# Side-chain changes in a minibinder against a SUKH-4 family immunity protein

Target, a SUKH-4 family immunity protein from Actinomycetes (possibly a single domain): MTHEDLVDWAGEQGVTRAKWSEVGGWRIPDADKATLMEVGIPHTEDTPLTRVCFQRGPQPSLPTTDGRLLYRVAERQLSDLPDGALTSSWAVEPVTGTVYYVQPDGEPWFANSSVVLWVQCLHHYGLRVDTCDLLLNPDDHEEVAVLAELEELAAELEECDPPAFAGYQGYVWAEFLARWLW

Starting binder, 71 residues: MSRFERKLRRYLRIKVKWYLPDRGDDGSDEEKEEIFQRALSHIYSVIELFQLDPEKDSELLFYPVYLFFKQ

Folding the sequences together gives this model.
């Protein structure tokens, strides 16, 4: 996976790479740091995140309800409230590089086994949403075709990172794919 | 039935399908239907309580659905 692979569908301004000053001091695997700095994170409206935002400093500071501290890498705005109080965060677990999606109340949902695999899943998801008119503008008569398309995307993501689909509730990719039927 | 309600019902049926296996429970069709109806009623109560607009505020309903099935 390269930076150009993401730019091809997300555009230059739709992909943000971390600077070494932002993530170099983080305690995560070298491959995951390299992914953040050299490949980047896509953040167009075809992705399930609103903006990229790397936490400051080398100590993880995003708390979860199960007692972890994580490194924030991105946010998803859930509401248009003036204070922005309803946001979820994409965050990385120290040492392991495991990615979680953290609800406003701190409850973590499992996302991916690593940042490397998370960016690959964002790529597969975003590219398919970007290129598939059926997903962008589904109508009631196309429900079976939409379900087939979503099943193919789910299979692609599961092949990429099988642990991401070990369950359904609290597994972020399964949760988000179910939302397309709404 | 409205387009919103059809889509909500469809989404909730997927959640019921996930809910029973995650709990280790082989629910009958009657149990699945009961859970579905309770979930549907709960979500309409949330919509009414918070005065949500189904056309604009559907994003806000995903977490209440998750919380309903978490317990």
């Amino acid at each position: 996976m390269t930076h150009e692979d993401l730019v091809d569908w997300a555009g230059e301004q739709g992909v943000t790479r971390a600077k070494w000053s932002e993530v170099g001091g983080w305690r995560i695997p070298d491959a995951d740091k390299a992914t953040l700095m050299e490949v980047g994170i896509p953040h167009t409206e075809d992705t399930p995140l609103t903006r990229v935002c790397f936490q400051r400093g080398p100590q993880p500071s995003l708390p979860t309800t199960d007692g972890r501290l994580l490194y924030r890498v991105a946010e998803r705005q859930l509401s248009d409230l003036p204070d922005g109080a309803l946001t979820s965060s994409w965050a990385v677990e120290p040492v392991t590089g495991t990615v979680y999606y953290v609800q406003p109340d701190g409850e973590p949902w499992f996302a991916n086994s690593s940042v490397v695999l998370w960016v690959q899943c964002l790529h597969h998801y975003g590219l398919r949403v970007d290129t598939c008119d059926l997903l962008l503008n589904p109508d009631d008569h196309e429900e079976v075709a939409v379900l087939a398309e979503l099943e193919e995307l789910a299979a692609e993501l599961e092949e990429c990172d099988p642990p991401a689909f070990a369950g359904y509730q609290g597994y972020v990719w399964a949760e988000f794919l179910a939302r397309w039927l709404w | 039935m409205s387009r919103f309600e059809r889509k909500l019902r469809r989404y909730l049926r997927i959640k019921v399908k996930w809910y029973l296996p995650d709990r280790g429970d082989d629910g009958s069709d009657e149990e699945k239907e009961e859970i579905f109806q309770r979930a549907l009623s709960h979500i309409y109560s949330v919509i009414e309580l918070f005065q949500l607009d189904p056309e604009k505020d559907s994003e806000l309903l995903f977490y209440p659905v998750y919380l309903f099935f978490k317990q």

The site included helical target residues D140, E143, A174, E175, A178, R179 and L181, strand residues such as R76, L78, E107 and W109, and loop residues such as D105, Y168 and W182. The binder faced it with helices 1 and 3.

All structures and outcomes described here were computed, and none was measured. Each candidate was made from, and compared with, the best design so far, termed the template.

## 1. Candidate R3K

With R3K, the binder was predicted to grip the target about as well as before. R3, in helix 1, only grazed target D140, and lysine made no lasting contact. Exchanging one positive side chain for another at this marginal position apparently mattered little. The starting design remained the template.

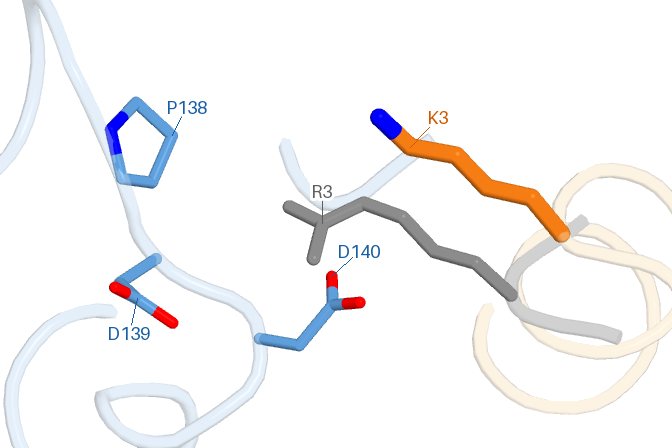
R3K near target P138, D139 and D140, with the old side chain in gray, the new one in orange and target residues in blue. Each close-up shows one of several predicted models, with close polar atoms joined by dashes; the text follows the consensus of the predictions, so the two can differ.

## 2. Candidate S58K

S58K was likely beneficial for binding. Serine in helix 3 rested against target W182; lysine kept that contact and added a hydrogen bond to the W182 backbone. Its longer reach probably explained the gain, which came despite the loss of a hydrogen bond from binder D22 to the target Q169 backbone. S58K was carried forward.

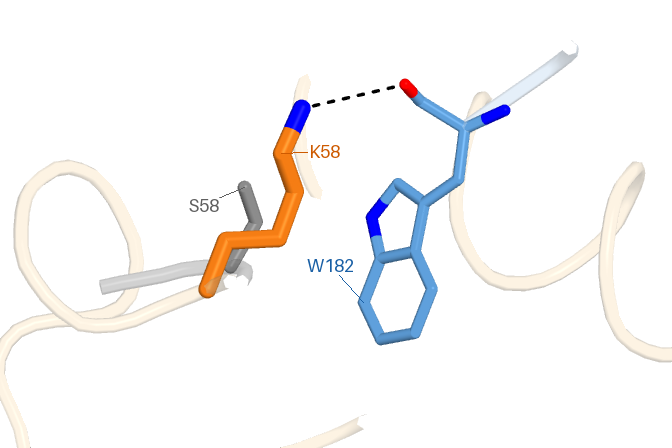
S58K beside target W182.

## 3. Candidate E59D

Introducing E59D lowered the predicted affinity. E59, in helix 3, formed salt bridges with target R76 and R179 and lay against target L78. Aspartate, with the same charge but one methylene fewer, held none of these contacts, suggesting that it fell short in this template. The change was dropped.

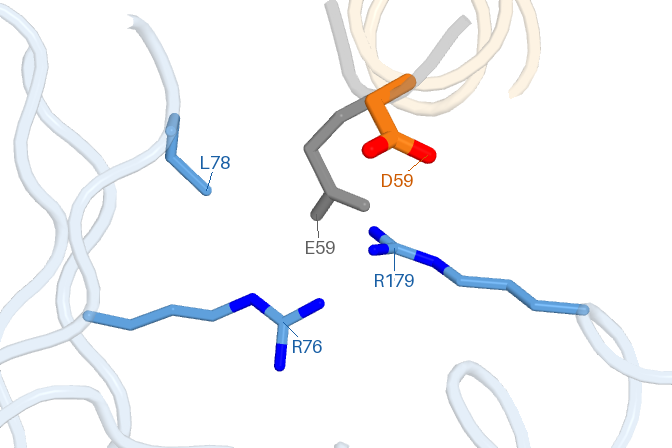
E59D with target R76, L78 and R179.

## 4. Candidate A39G

The A39G variant had lower computed affinity than the template. Neither residue at this helix 2 position engaged the target, and binder D22 actually gained contacts with target Y168 and Q169, so the contacts did not explain the result. Glycine may have destabilized the helix. A39 was kept.

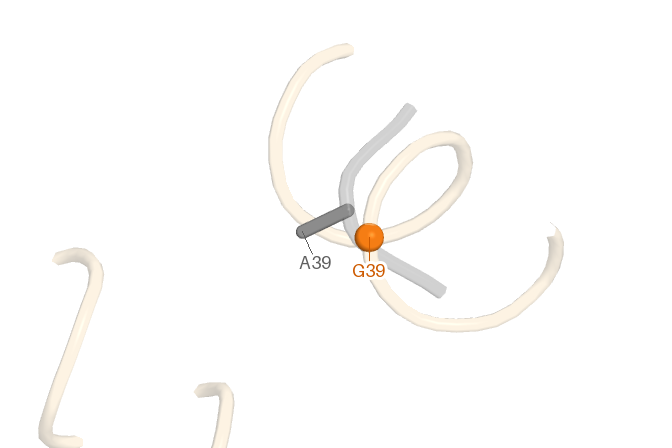
A39G, with no target residue close enough to be drawn.

## 5. Candidate F62Y, P64A

With F62Y and P64A, both in helix 3, the modelled binder gripped the target better. Tyrosine preserved the phenylalanine's packing against target R179 and W182 and added a hydrogen bond to the R179 backbone. Position 64 had no stable target contact in either form, although removing proline may have regularized the helix.

Elsewhere, binder R3 and Y11 gained hydrogen bonds to the target P138 backbone and E175, respectively, while binder Y63 left target Q103 and D105 for L78. Neither change could be credited alone, and both entered the template.

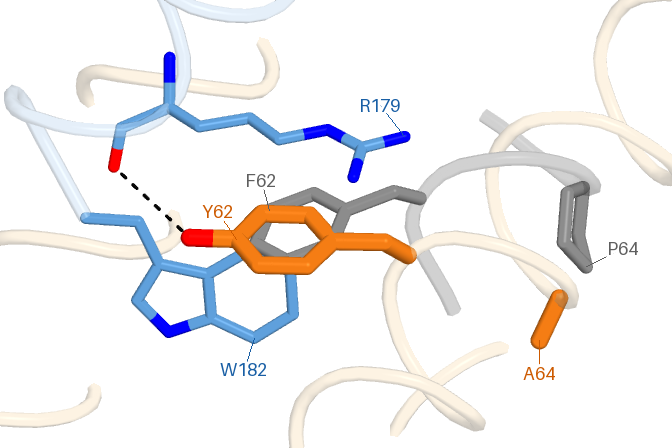
F62Y and P64A, with target R179 and W182.

## 6. Candidate W18I

W18I was likely detrimental to binding. The tryptophan in helix 1 spread across target Y168, Q169, A174, E175 and A178, whereas isoleucine reached only Y168 and Q169. The small target alanines presumably left a surface that a broad ring covered better than a compact, branched side chain. W18 was retained.

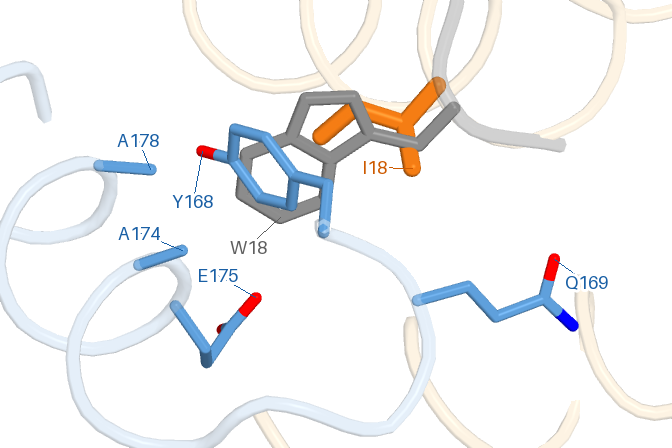
W18I with target Y168, Q169, A174, E175 and A178.

## 7. Candidate Y11F

Introducing Y11F left the predicted affinity about the same. Phenylalanine in helix 1 lost the tyrosine's hydrogen bond to target E175 but still nestled against target A178, R179 and W182. The ring therefore seemed to contribute more than the hydroxyl. The template was unchanged.

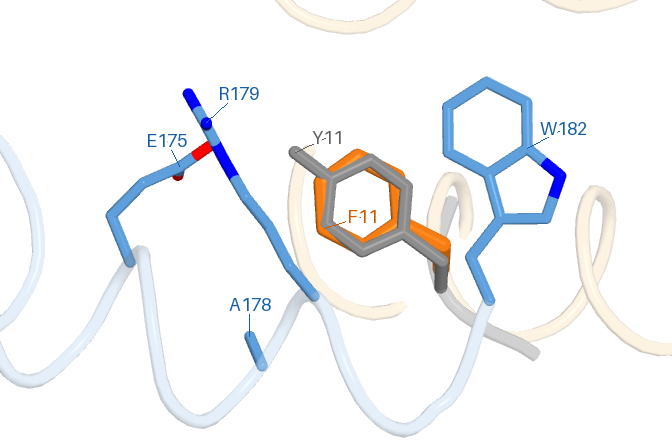
Y11F with target E175, A178, R179 and W182.

## 8. Candidate E59A, L67A

The variant combining E59A and L67A in helix 3 had lower computed affinity. A59 still touched target L78 but could not form salt bridges with target R76 and R179. A67 lost the leucine's faint contact with target D105. The missing charge was the more obvious cause, although the changes were not separated. Neither was kept.

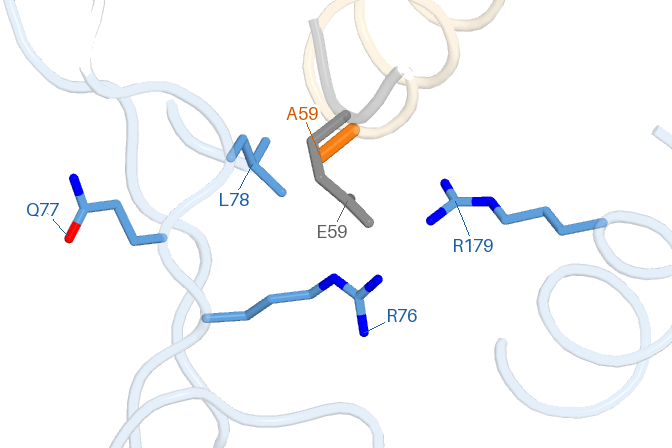
E59A with target R76, Q77, L78 and R179.

## 9. Candidate E59D

With E59D, now in the template carrying Y62 and A64, the binder was predicted to grip the target better. Unlike in candidate 3, aspartate maintained the salt bridges to target R76 and R179 and the contact with L78. The intervening changes may have positioned helix 3 so that the shorter acid could reach. Because glutamate had the same partners, the contacts alone did not explain the gain; lower side-chain flexibility was one possibility. E59D was carried forward.

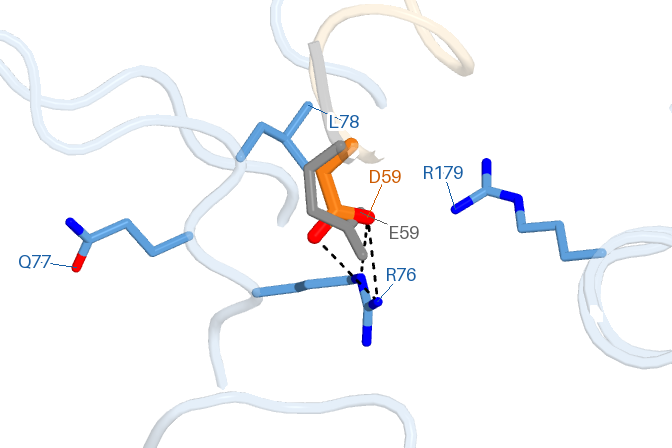
E59D with target R76, Q77, L78 and R179.

## 10. Candidate K15L

K15L was likely highly detrimental to binding. K15, in helix 1, formed a salt bridge with target E175, which leucine merely brushed. Binder W18 also lost its contact with E175. The uncharged side chain thus appeared both to deprive this acid of a partner and to disturb neighboring packing. K15 was retained.

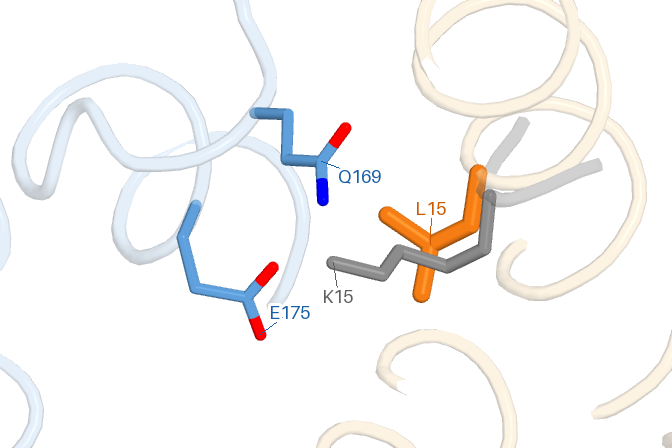
K15L with target Q169 and E175.

## 11. Candidate L67H

Introducing L67H sharply lowered the predicted affinity. Leucine and histidine alike made only glancing contact with target D105, so the contacts did not account for the drop. A polar ring might have disrupted the packing of helix 3 within the binder. The change was dropped.

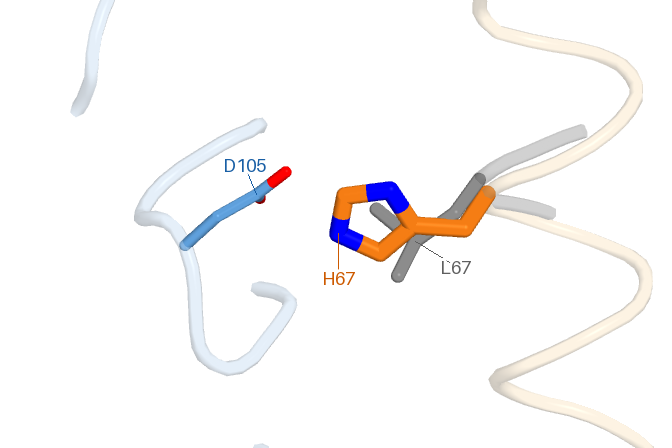
L67H near target D105.

## 12. Candidate F4E, K7L

The variant combining F4E and K7L in helix 1 had higher computed affinity. F4 and K7 had both lain against target W182. E4 instead formed a hydrogen bond with it, while L7 kept the packing with a nonpolar side chain suited to an indole ring. Binder R6 also gained a salt bridge with target E143. The individual contributions were unresolved, and both changes entered the template.

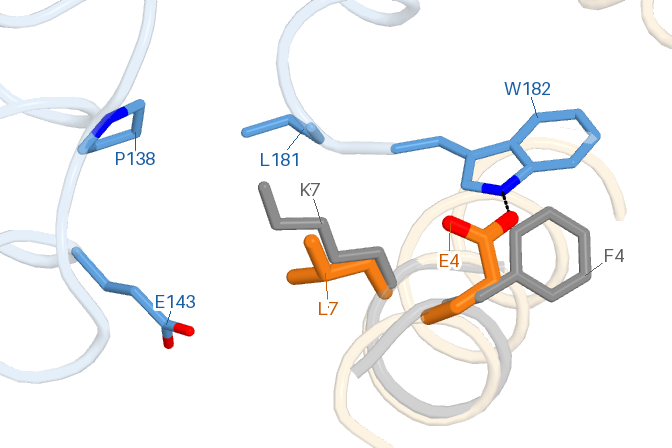
F4E and K7L with target P138, E143, L181 and W182.

## 13. Candidate L8N, Y66A

With L8N and Y66A, the binder was predicted to grip the target far worse, and its placement was too uncertain to assign new contacts. In the template, L8 in helix 1 leaned on target W182. Y66 in helix 3 covered target Q103, D105, E107 and W109, with hydrogen bonds to D105 and E107. Making one side chain polar and truncating the other plausibly weakened both helices' hold, but neither change was isolated. Both were discarded.

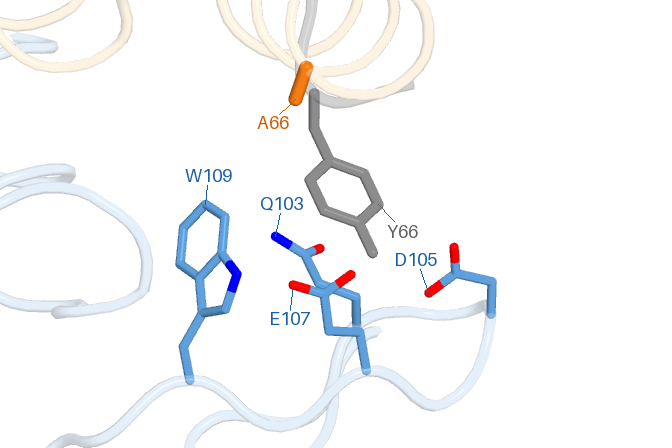
Y66A with target Q103, D105, E107 and W109, the variant laid onto the earlier design's pose.

## 14. Candidate R10W

R10W was likely unfavorable for binding. R10, in helix 1, formed a salt bridge with target E143, touched target L181 and donated a hydrogen bond to its backbone. Tryptophan settled against target L147 and L181 but lost both polar interactions, for which the added nonpolar contact apparently did not compensate. R10 was retained.

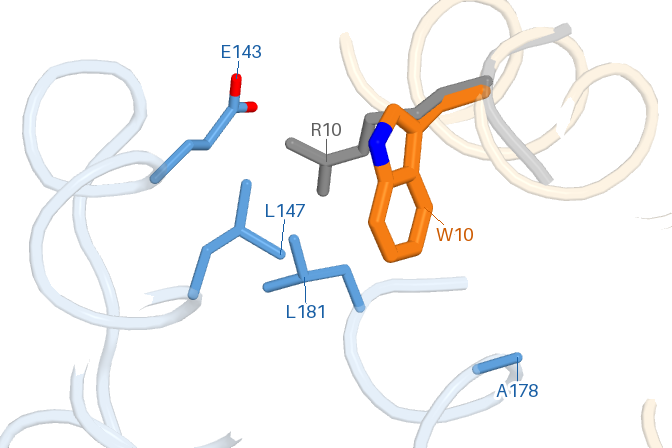
R10W with target E143, L147, A178 and L181.

## 15. Candidate D26E, H42Y

Introducing D26E and H42Y kept the predicted affinity about level. Position 26 lay in a loop and position 42 in helix 2. Neither made a persistent target contact before or after, consistent with the neutral result. The template was unchanged.

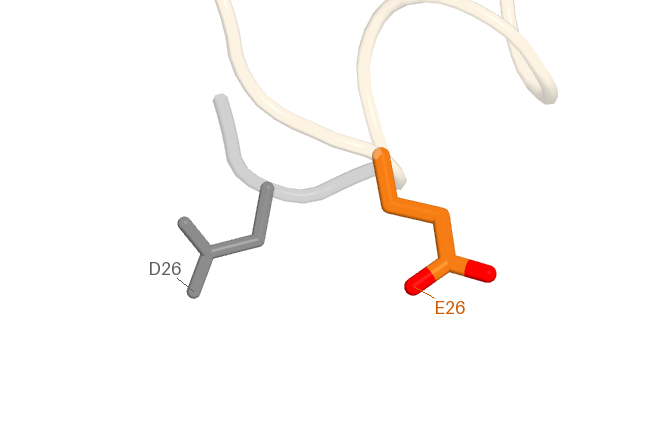
D26E, with the old binder laid onto the new pose and no target residue close enough to be drawn.

## 16. Candidate R3E

The R3E variant had computed affinity similar to the template's. By this stage R3, in helix 1, formed a salt bridge with target D140 and a hydrogen bond to the target P138 backbone. Glutamate lost both, while binder R10 gained packing against target E143. As with R3K, the result suggested that this position near the chain's end contributed little. R3 was kept.

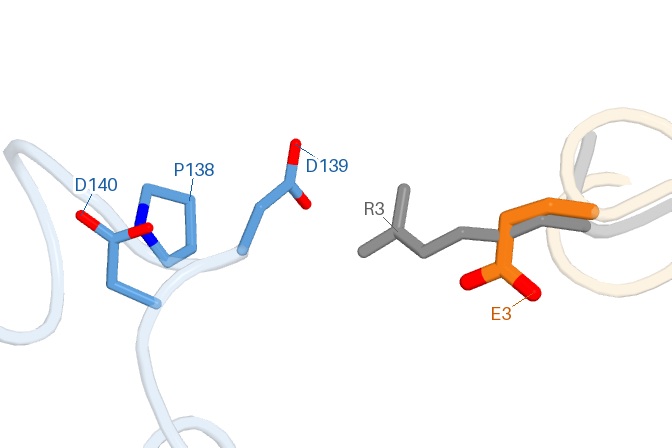
R3E with target P138, D139 and D140.

## Final design and target preferences

The best design was candidate 9 as further modified in candidate 12, carrying F4E, K7L, S58K, E59D, F62Y and P64A: MSREERLLRRYLRIKVKWYLPDRGDDGSDEEKEEIFQRALSHIYSVIELFQLDPEKDKDLLYYAVYLFFKQ

Its predicted binding was far better than that of the starting design, and its interface was modelled with confidence.

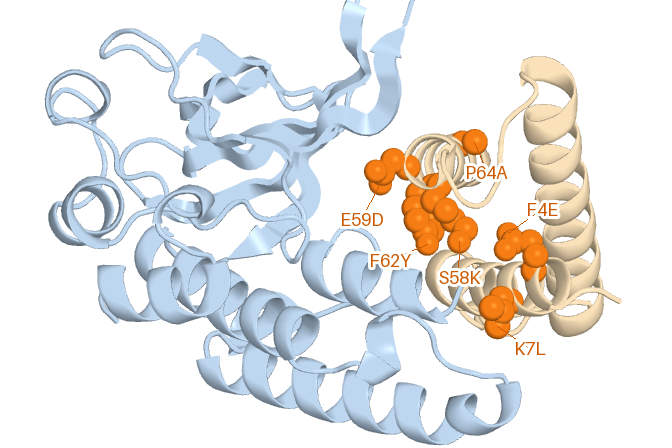
The final complex, with the target in pale blue, the binder in pale orange and side chains that differ from the start as orange spheres.

The predictions favored surrounding target W182 with nonpolar and aromatic side chains, namely binder L7, L8, Y11, L61 and Y62, with hydrogen bonds from E4 and K58. They favored a broad ring at binder position 18, over target A174 and A178, and accepted either tyrosine or phenylalanine at position 11. Binder Y66 covered the patch around target E107 and W109, although it was only changed together with L8.

The preferred charges complemented the target: binder R10 opposite E143, K15 opposite E175, and an acid at position 59 opposite R76 and R179. Aspartate was favored there only once Y62 and A64 were present. Binder positions 3, 26 and 42 tolerated the changes tried.

The predictions disfavored hydrophobic replacement of binder R10 or K15, isoleucine in place of W18, and the paired changes L8N/Y66A and E59A/L67A. They also disfavored glycine at position 39 and histidine at position 67, even though those positions had little or no contact with the target.